# Fitting an antibody Fv to an acidic ATPase domain

The site poses a mixed chemical problem: acidic side chains crowd its loops, yet lysines and exposed hydrophobic groups lie close by, so a binder has to accommodate all three within a small area. The target is an ATPase F1/V1/A1 complex alpha/beta subunit N-terminal domain-containing protein from an Armatimonadota bacterium, possibly a single domain of it. All structures and changes in binding described here are predictions, not measurements.

Target: MVVGKIWRISGPLVIAENMKGAQVYEVVEVGDEALIGEIIGLEGDRAIIQVYEDTGGLTVGEKVVGTGKPLLPY

Starting Fv: VH: EVQLVQSGPEVKKPGASIKVSCRASGYNFSGRVLTWVRQAPGQGLEWMGWILPSIGLINSAQKFQGRVTMTTDTSTSTAYMEVRSLRSDDTAVYYCARFVYKRNSNDAKSYWGQGTLVTVSS VL: DIVMTQSPLSLPVTLGQPASISCRSSRGLVRVDGETKLNWFQQRPGQSPRRLIHNLSYRDSGVPDRFSGSGSRTDFTLKISRVEAEDVGVYYCMQSLNLLYTFGQGTKVEIK

Modelled complex:
Amino acid sequence: MVVGKIWRISGPLVIAENMKGAQVYEVVEVGDEALIGEIIGLEGDRAIIQVYEDTGGLTVGEKVVGTGKPLLPY
Amino acid sequence: EVQLVQSGPEVKKPGASIKVSCRASGYNFSGRVLTWVRQAPGQGLEWMGWILPSIGLINSAQKFQGRVTMTTDTSTSTAYMEVRSLRSDDTAVYYCARFVYKRNSNDAKSYWGQGTLVTVSS
Amino acid sequence: DIVMTQSPLSLPVTLGQPASISCRSSRGLVRVDGETKLNWFQQRPGQSPRRLIHNLSYRDSGVPDRFSGSGSRTDFTLKISRVEAEDVGVYYCMQSLNLLYTFGQGTKVEIK
């Protein structure tokens, strides 16, 4: 499992840094509220995350925690 | 103020289905996970599953997969939980709940519906 | 599935005295970020449950400071420093490490 932090917030999209070892389609917990999100892209040590919950309370620097698992088991 | 108000108690026969409603107010219903928990008489709490209304995303305990359907109506801020093919051991109080999680904070809280007693008897 | 096992299942207590409830998980609940994903719930007679403690030791809003949580990877304790009459009820631990949550079987607290 990986631990990164929010670098940028753009509506429902969050870019996190320090995400080396994360995988596309990995479910992540985003921010201090542990909002459910999914990695939809990787670039270097950054992950592009689609957040499925309301991002209005997030701030840059909050933790992003990878679960190592996709949301639906297949 | 967050409030979760559930439908009233029901009595059902085995083989029937039950649909419990949970009307939410005081928060962004569409953008937050809502959880269902049940409690058989004299027994402990049992997590059933959760739903994220904005995209209809559901996760549920394995024992309920196949018999339990969770849906929402975001226009009325109402969640529904349906149990099909009821058995006597489905007799329980069914709760909806919202678990506000905030790391390292004392302003986190849980909000619970009042519970819906469903009795399954022949 | 993570199994949560509580002891004791029934706990007679004396008003004004301390009380402790134990919970054990079948696997470690510490995440890579150092958070321990163990929560405590209280259910008073005839009422809906409420969460008391999240992430091992953080009290929820409005929870008295006589409640404290502690523990290690798999062994957890809820303490009530001085039991009051309103503390009668059933207490549950719950793991939240995975997207599938699991409650312990409960500990019934009642006054001797």

Numbering is sequential along each chain, not by an antibody scheme. Binder residues carry VH or VL, and unprefixed residues belong to the target. Each variant is compared with the parent, the best design up to that point.

## 1. VH 103 and VL 99

With VH R103->Q / VL L99->F, predicted affinity increases. In CDR-H3, glutamine removes a positive charge near target K63 and still touches D32, though without the backbone hydrogen bond. In CDR-L3, leucine only grazes V27, whereas phenylalanine lies against V27, E29 and I36. VL K37 also gains a salt bridge to E29. Reduced repulsion and fuller packing may both contribute, and both swaps are carried forward.

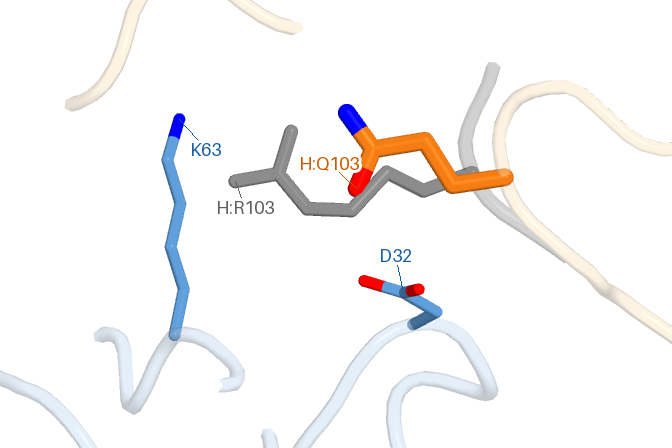
VH R103->Q near target D32 and K63, with the old side chain gray, the new one orange and target residues blue. Each close-up shows one of several predicted models, with close polar atoms joined by dashes; the text counts only contacts that most of the models share.

## 2. VL 31 and VL 37

Computed binding goes down sharply with VL R31->D / VL K37->R. In the parent, both CDR-L1 residues form salt bridges with target E29, and VL R31 also touches V65. The variant has no reliable modelled pose. Reversing one charge while enlarging its neighbor plausibly upsets the pairing with E29.

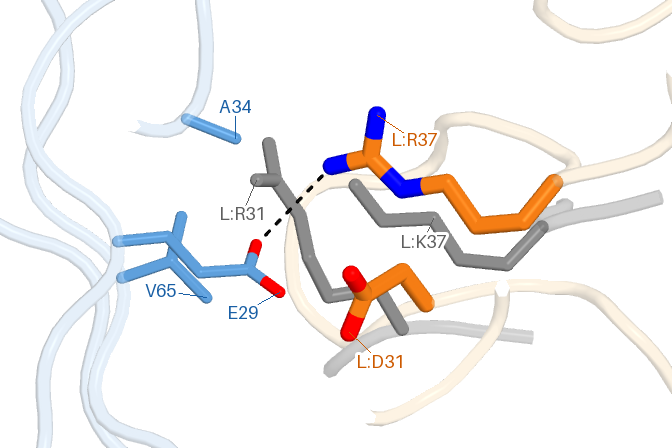
VL R31->D / VL K37->R with target E29, A34 and V65.

## 3. VH 31

VH G31->T decreases predicted affinity. This CDR-H1 glycine makes a backbone-to-backbone hydrogen bond with target D54. Threonine keeps it and adds contact with E53, but VH N28 loses its own hydrogen bond to D54. A branched side chain may be awkward where the two backbones approach so closely.

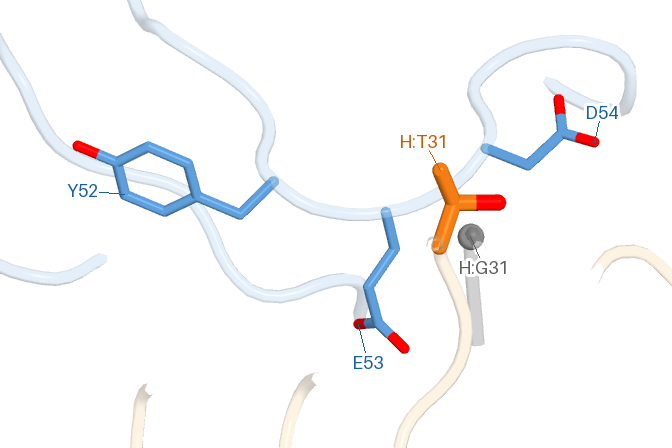
VH G31->T beside target Y52, E53 and D54.

## 4. VH 31

Computed binding also goes down with VH G31->N. Asparagine preserves the backbone bond and touches target E53 and D54, yet the VH N28 bond again disappears. Branching next to the backbone therefore cannot be the whole explanation, and the loop may prefer glycine's small size or flexibility.

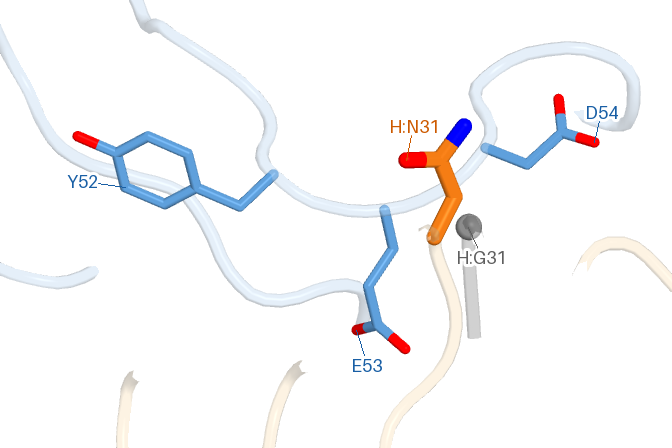
VH G31->N beside target Y52, E53 and D54.

## 5. VH 52 and VL 98

VH L52->Y / VL N98->Y brings a large decrease in predicted affinity. The parent's CDR-H2 leucine rests against target Y52 and E53, while its CDR-L3 asparagine only brushes E29, T67 and K69. No dependable pose emerges with the tyrosines. Either ring could be too bulky, but there are no new contacts to test that idea.

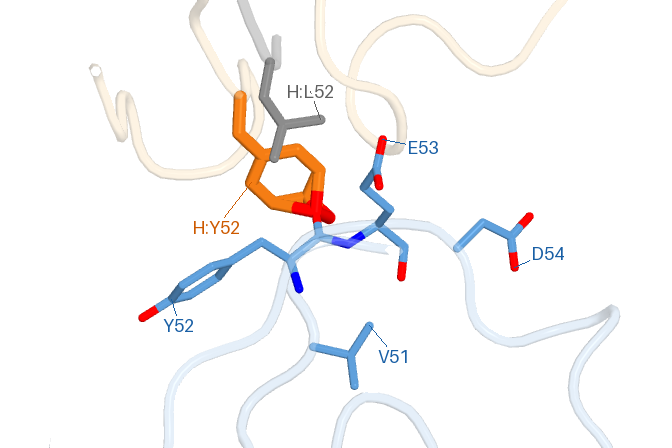
VH L52->Y with target V51, Y52, E53 and D54.

## 6. VH 102 and VL 37

For VH K102->H / VL K37->P, computed binding goes down steeply. VH K102 has only marginal contact with target D32 in the parent, whereas VL K37 pairs with E29. The variant cannot be placed on the target with confidence. Proline removes that charge and constrains the backbone, making it the likelier cause, although the histidine is not tested alone.

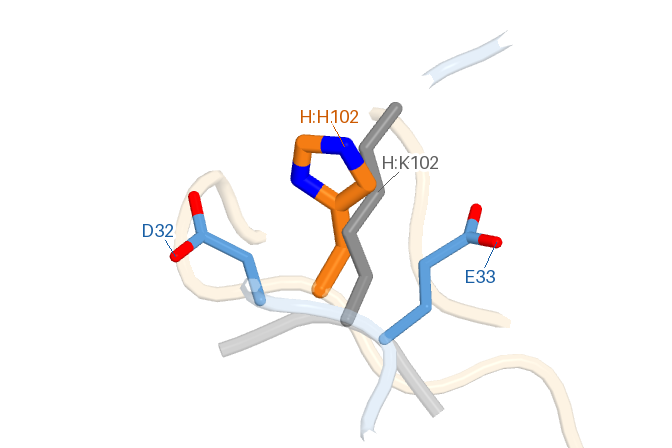
VH K102->H near target D32 and E33.

## 7. VH 31 and VL 31

Predicted affinity decreases with VH G31->N / VL R31->K. The asparagine retains the backbone bond to target D54. Lysine keeps arginine's charge but loses its salt bridge to E29 and its firm contact with V65, perhaps because it is shorter. Since VH G31->N is unfavorable alone, the lysine's share of the loss is uncertain.

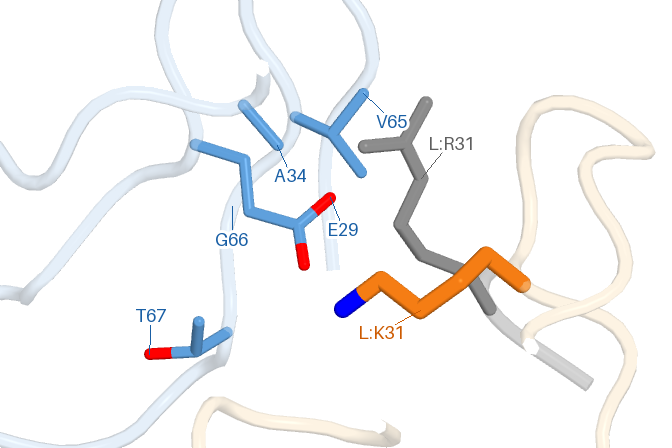
VL R31->K near target E29, V65, G66 and T67.

## 8. VH 101

Computed binding goes up with VH Y101->R. In the parent, this CDR-H3 tyrosine only skims target D32 and E33. Arginine forms a salt bridge with E53 and hydrogen bonds to the backbone of E33 and A34, while VH Q103 gains contact with A34. A long, positive hydrogen-bond donor appears well matched to these carboxylate and carbonyl oxygens. The variant becomes the parent.

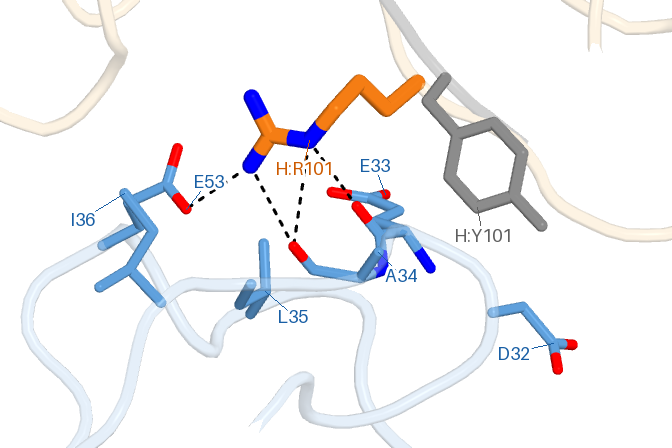
VH Y101->R among target D32, E33, A34 and E53.

## 9. VH 52 and VL 33

With VH L52->F / VL D33->K, predicted affinity decreases markedly. Phenylalanine keeps leucine's contacts with target Y52 and E53 and adds I36. In CDR-L1, lysine gives up aspartate's salt bridge to K63 and its contact with V65, and hardly reaches V3. New VH hydrogen bonds to E53 and D54 appear, but VH R101 loses its bond to E33. The charge reversal near K63, the larger ring, or both could be responsible.

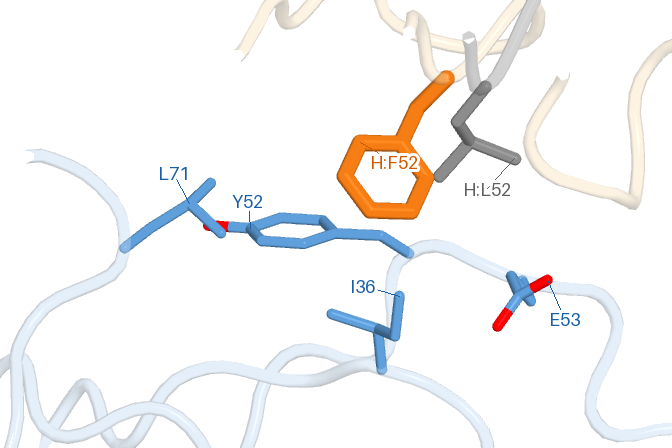
VH L52->F with target I36, Y52, E53 and L71.

## 10. VH 59 and VH 101

VH N59->M / VH R101->L makes computed binding go down. Neither residue at VH 59, in CDR-H2, holds a lasting contact with the target. Leucine at VH 101 cannot reproduce arginine's salt bridge or hydrogen bonds, and neighboring VH K102 loses the salt bridge it now makes with E33. The loss of this polar network is the more probable cause.

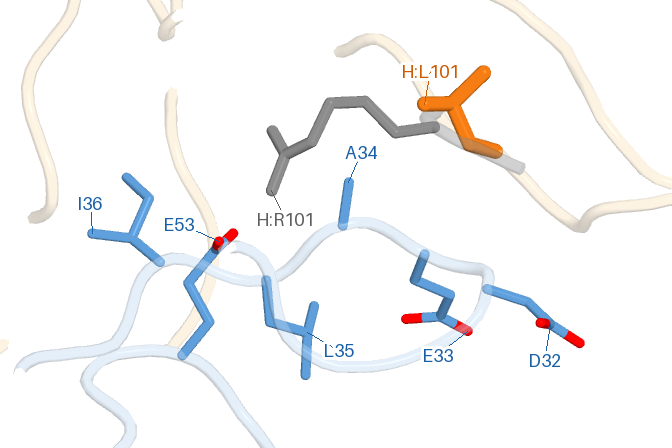
VH R101->L among target D32, E33, A34 and E53.

## 11. VH 57

Predicted affinity decreases after VH L57->F. The CDR-H2 leucine touches target L71, and phenylalanine reaches L72 as well. Elsewhere, VL D33 gains contact with K63 and VH Q103 loses contact with A34. These small shifts do not clearly explain the result, but extra hydrophobic contact is evidently no guarantee of a gain.

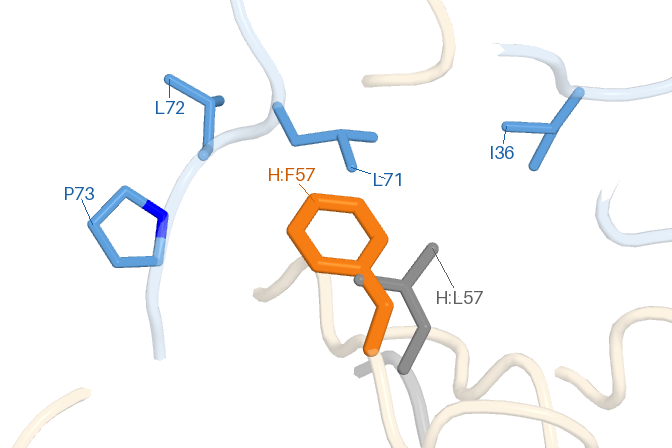
VH L57->F near target I36, L71 and L72.

## 12. VL 33

VL D33->Q leaves computed binding essentially unchanged, and the parent is retained. Glutamine loses the salt bridge to target K63 and most of the contact with V3 and V65. New hydrogen bonds from VH V33 to E53 and from VH Q103 to target G31 may compensate, although VH R101 loses its bond to E33. Losing the K63 bridge therefore seems insufficient to explain variant 9.

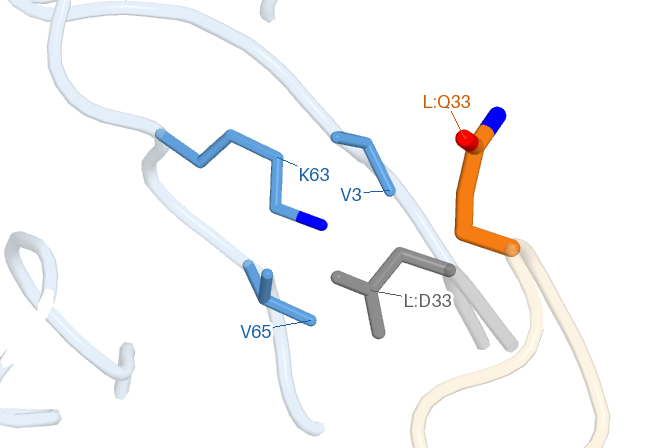
VL D33->Q beside target V3, K63 and V65.

## 13. VH 55

With VH I55->F, predicted affinity increases. Isoleucine at this CDR-H2 position touches target Y52, and phenylalanine extends the contact to Q50 with no losses elsewhere. The broad ring probably covers this surface more completely. The swap is carried forward.

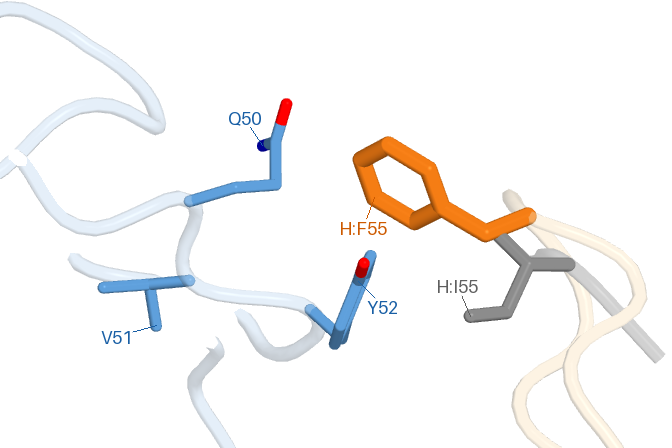
VH I55->F against target Q50, V51 and Y52.

## 14. VH 55 and VL 31

Computed binding goes down substantially with VH F55->D / VL R31->H. Aspartate leaves target Q50 and scarcely meets Y52. Histidine touches V65 and T67 but makes no salt bridge to E29, which now has the acidic VL D33 nearby. VH K102 also loses its bridge to E33. Both the lost aromatic cover and the poorer charge match probably matter.

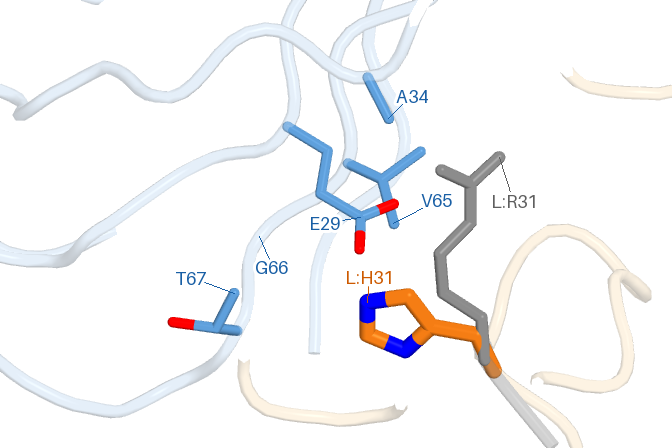
VL R31->H near target E29, V65, G66 and T67.

## 15. VH 101 and VL 99

VH R101->Y / VL F99->L restores two starting residues, and predicted affinity decreases. Tyrosine lies along target D32, E33 and A34 without arginine's polar bonds, and the bridge from VH K102 to E33 is lost. Leucine keeps only I36, giving up V27 and E29. The result agrees with variant 8 but does not isolate the value of VL F99.

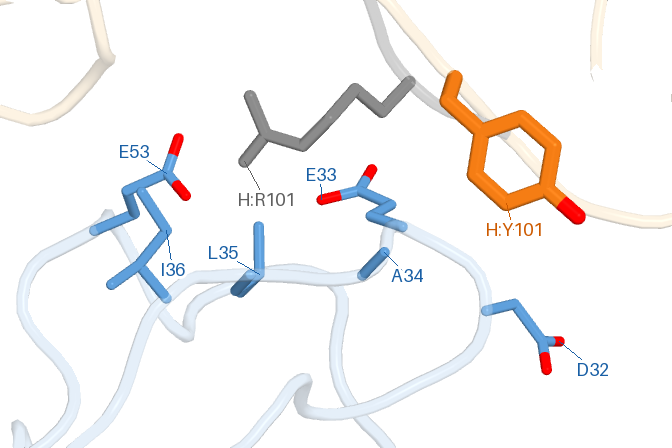
VH R101->Y among target D32, E33, A34 and E53.

## 16. VL 31

On its own, VL R31->D makes computed binding go down sharply. The salt bridge to target E29 and the contact with V65 give way to a carboxylate sitting near E29. Replacing attraction with repulsion is the likely cause, and it may also contribute to the result of variant 2.

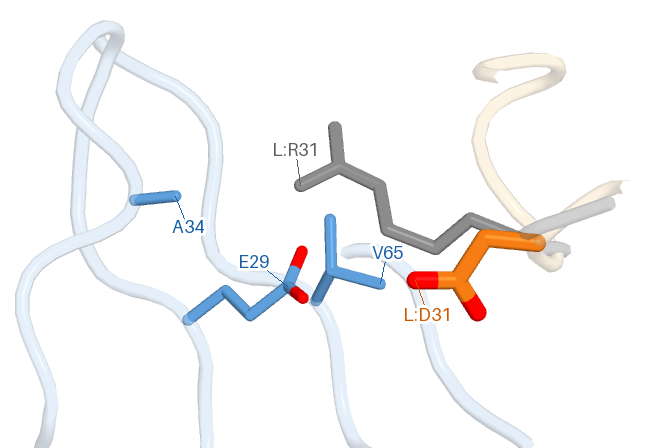
VL R31->D near target E29, A34 and V65.

## 17. VH 59 and VL 99

Predicted affinity decreases greatly with VH N59->D / VL F99->A. VH 59 again makes no persistent target contact. Alanine loses all of phenylalanine's contacts with V27, E29 and I36, and VH F55 loses Q50, although VL E35 gains a salt bridge to K63. Uncovering the V27 and I36 patch is the likelier cause, but added negative charge facing an acidic target may contribute.

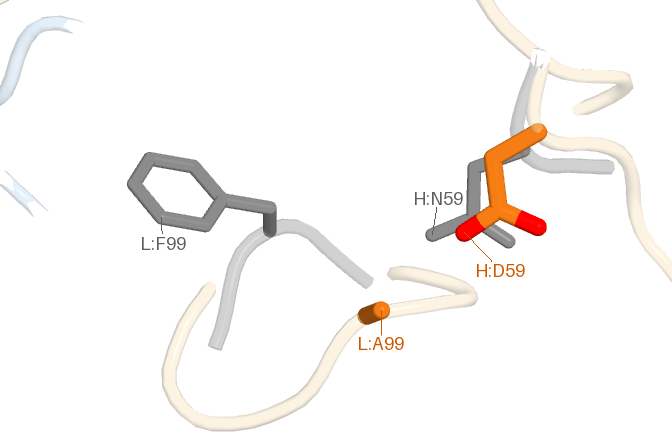
VL F99->A / VH N59->D, with the old binder laid onto the new pose and no target residue close enough to be drawn.

## 18. VH 103 and VL 31

With VH Q103->R / VL R31->D, computed binding goes up. VL D31 again sits near the like charge of target E29, as does VL E35. However, VH R103 keeps the backbone bond to D32 and takes over both former roles of VL R31, bridging to E29 and touching V65.

In the starting design, this arginine lies near K63 instead. The contrast with variant 16 suggests that it rescues the aspartate swap, perhaps by using the space that VL R31 vacates. Both swaps are kept.

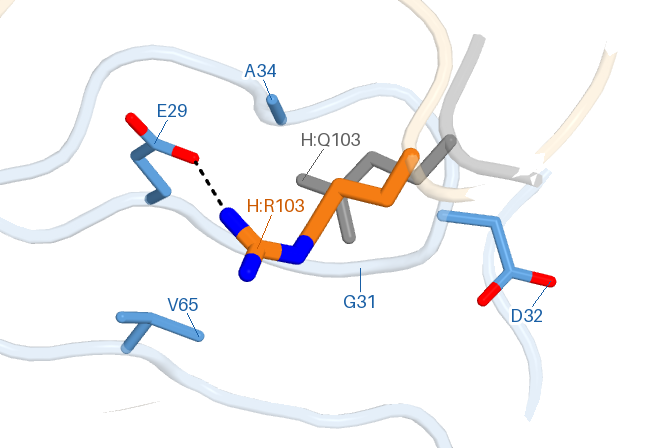
VH Q103->R with target E29, G31, D32, A34 and V65.

## What the target wants from a binder

Variant 18 is the best design overall, with a confidently modelled interface and far higher predicted affinity than the start. Its net changes are VH I55->F / VH Y101->R / VL R31->D / VL L99->F.

Final Fv: VH: EVQLVQSGPEVKKPGASIKVSCRASGYNFSGRVLTWVRQAPGQGLEWMGWILPSFGLINSAQKFQGRVTMTTDTSTSTAYMEVRSLRSDDTAVYYCARFVRKRNSNDAKSYWGQGTLVTVSS VL: DIVMTQSPLSLPVTLGQPASISCRSSRGLVDVDGETKLNWFQQRPGQSPRRLIHNLSYRDSGVPDRFSGSGSRTDFTLKISRVEAEDVGVYYCMQSLNFLYTFGQGTKVEIK

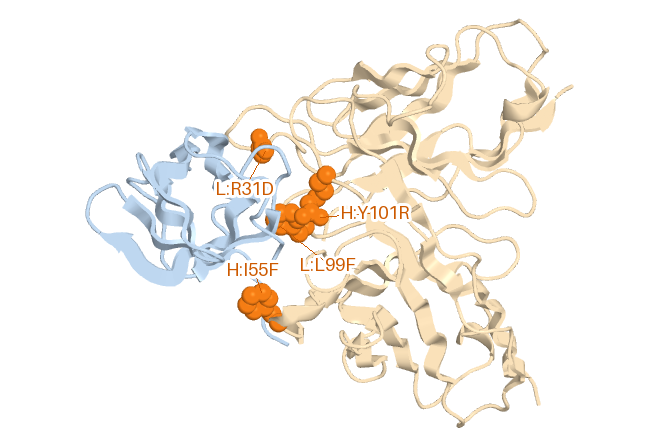
The final complex, with the target pale blue, the binder pale orange and side chains that differ from the start as orange spheres.

The predictions favor positive side chains placed against the target's acids: VH R101 at E53, VH R32 and VH K102 at E33, and VL K37 together with an arginine at E29. That arginine can come from VL 31 or VH 103, and an acid at VL 31 is favored only with VH R103 present. Away from this cluster, VL 33 tolerates neutral glutamine.

They also favor aromatic rings at particular sites: VH F55 over Q50 and Y52 and, on less direct evidence, VL F99 over V27 and I36. Glycine is preferred at VH 31, where the backbone meets D54, and leucine at VH 57. Leucine is also the safer choice at VH 52, although rings there are tested only alongside other swaps.

The changes to avoid, on these predictions, are adding bulk at those positions, removing the arginine from VH 101, trading the interface phenylalanines for small or acidic residues, and stripping a positive partner from E29 without supplying another.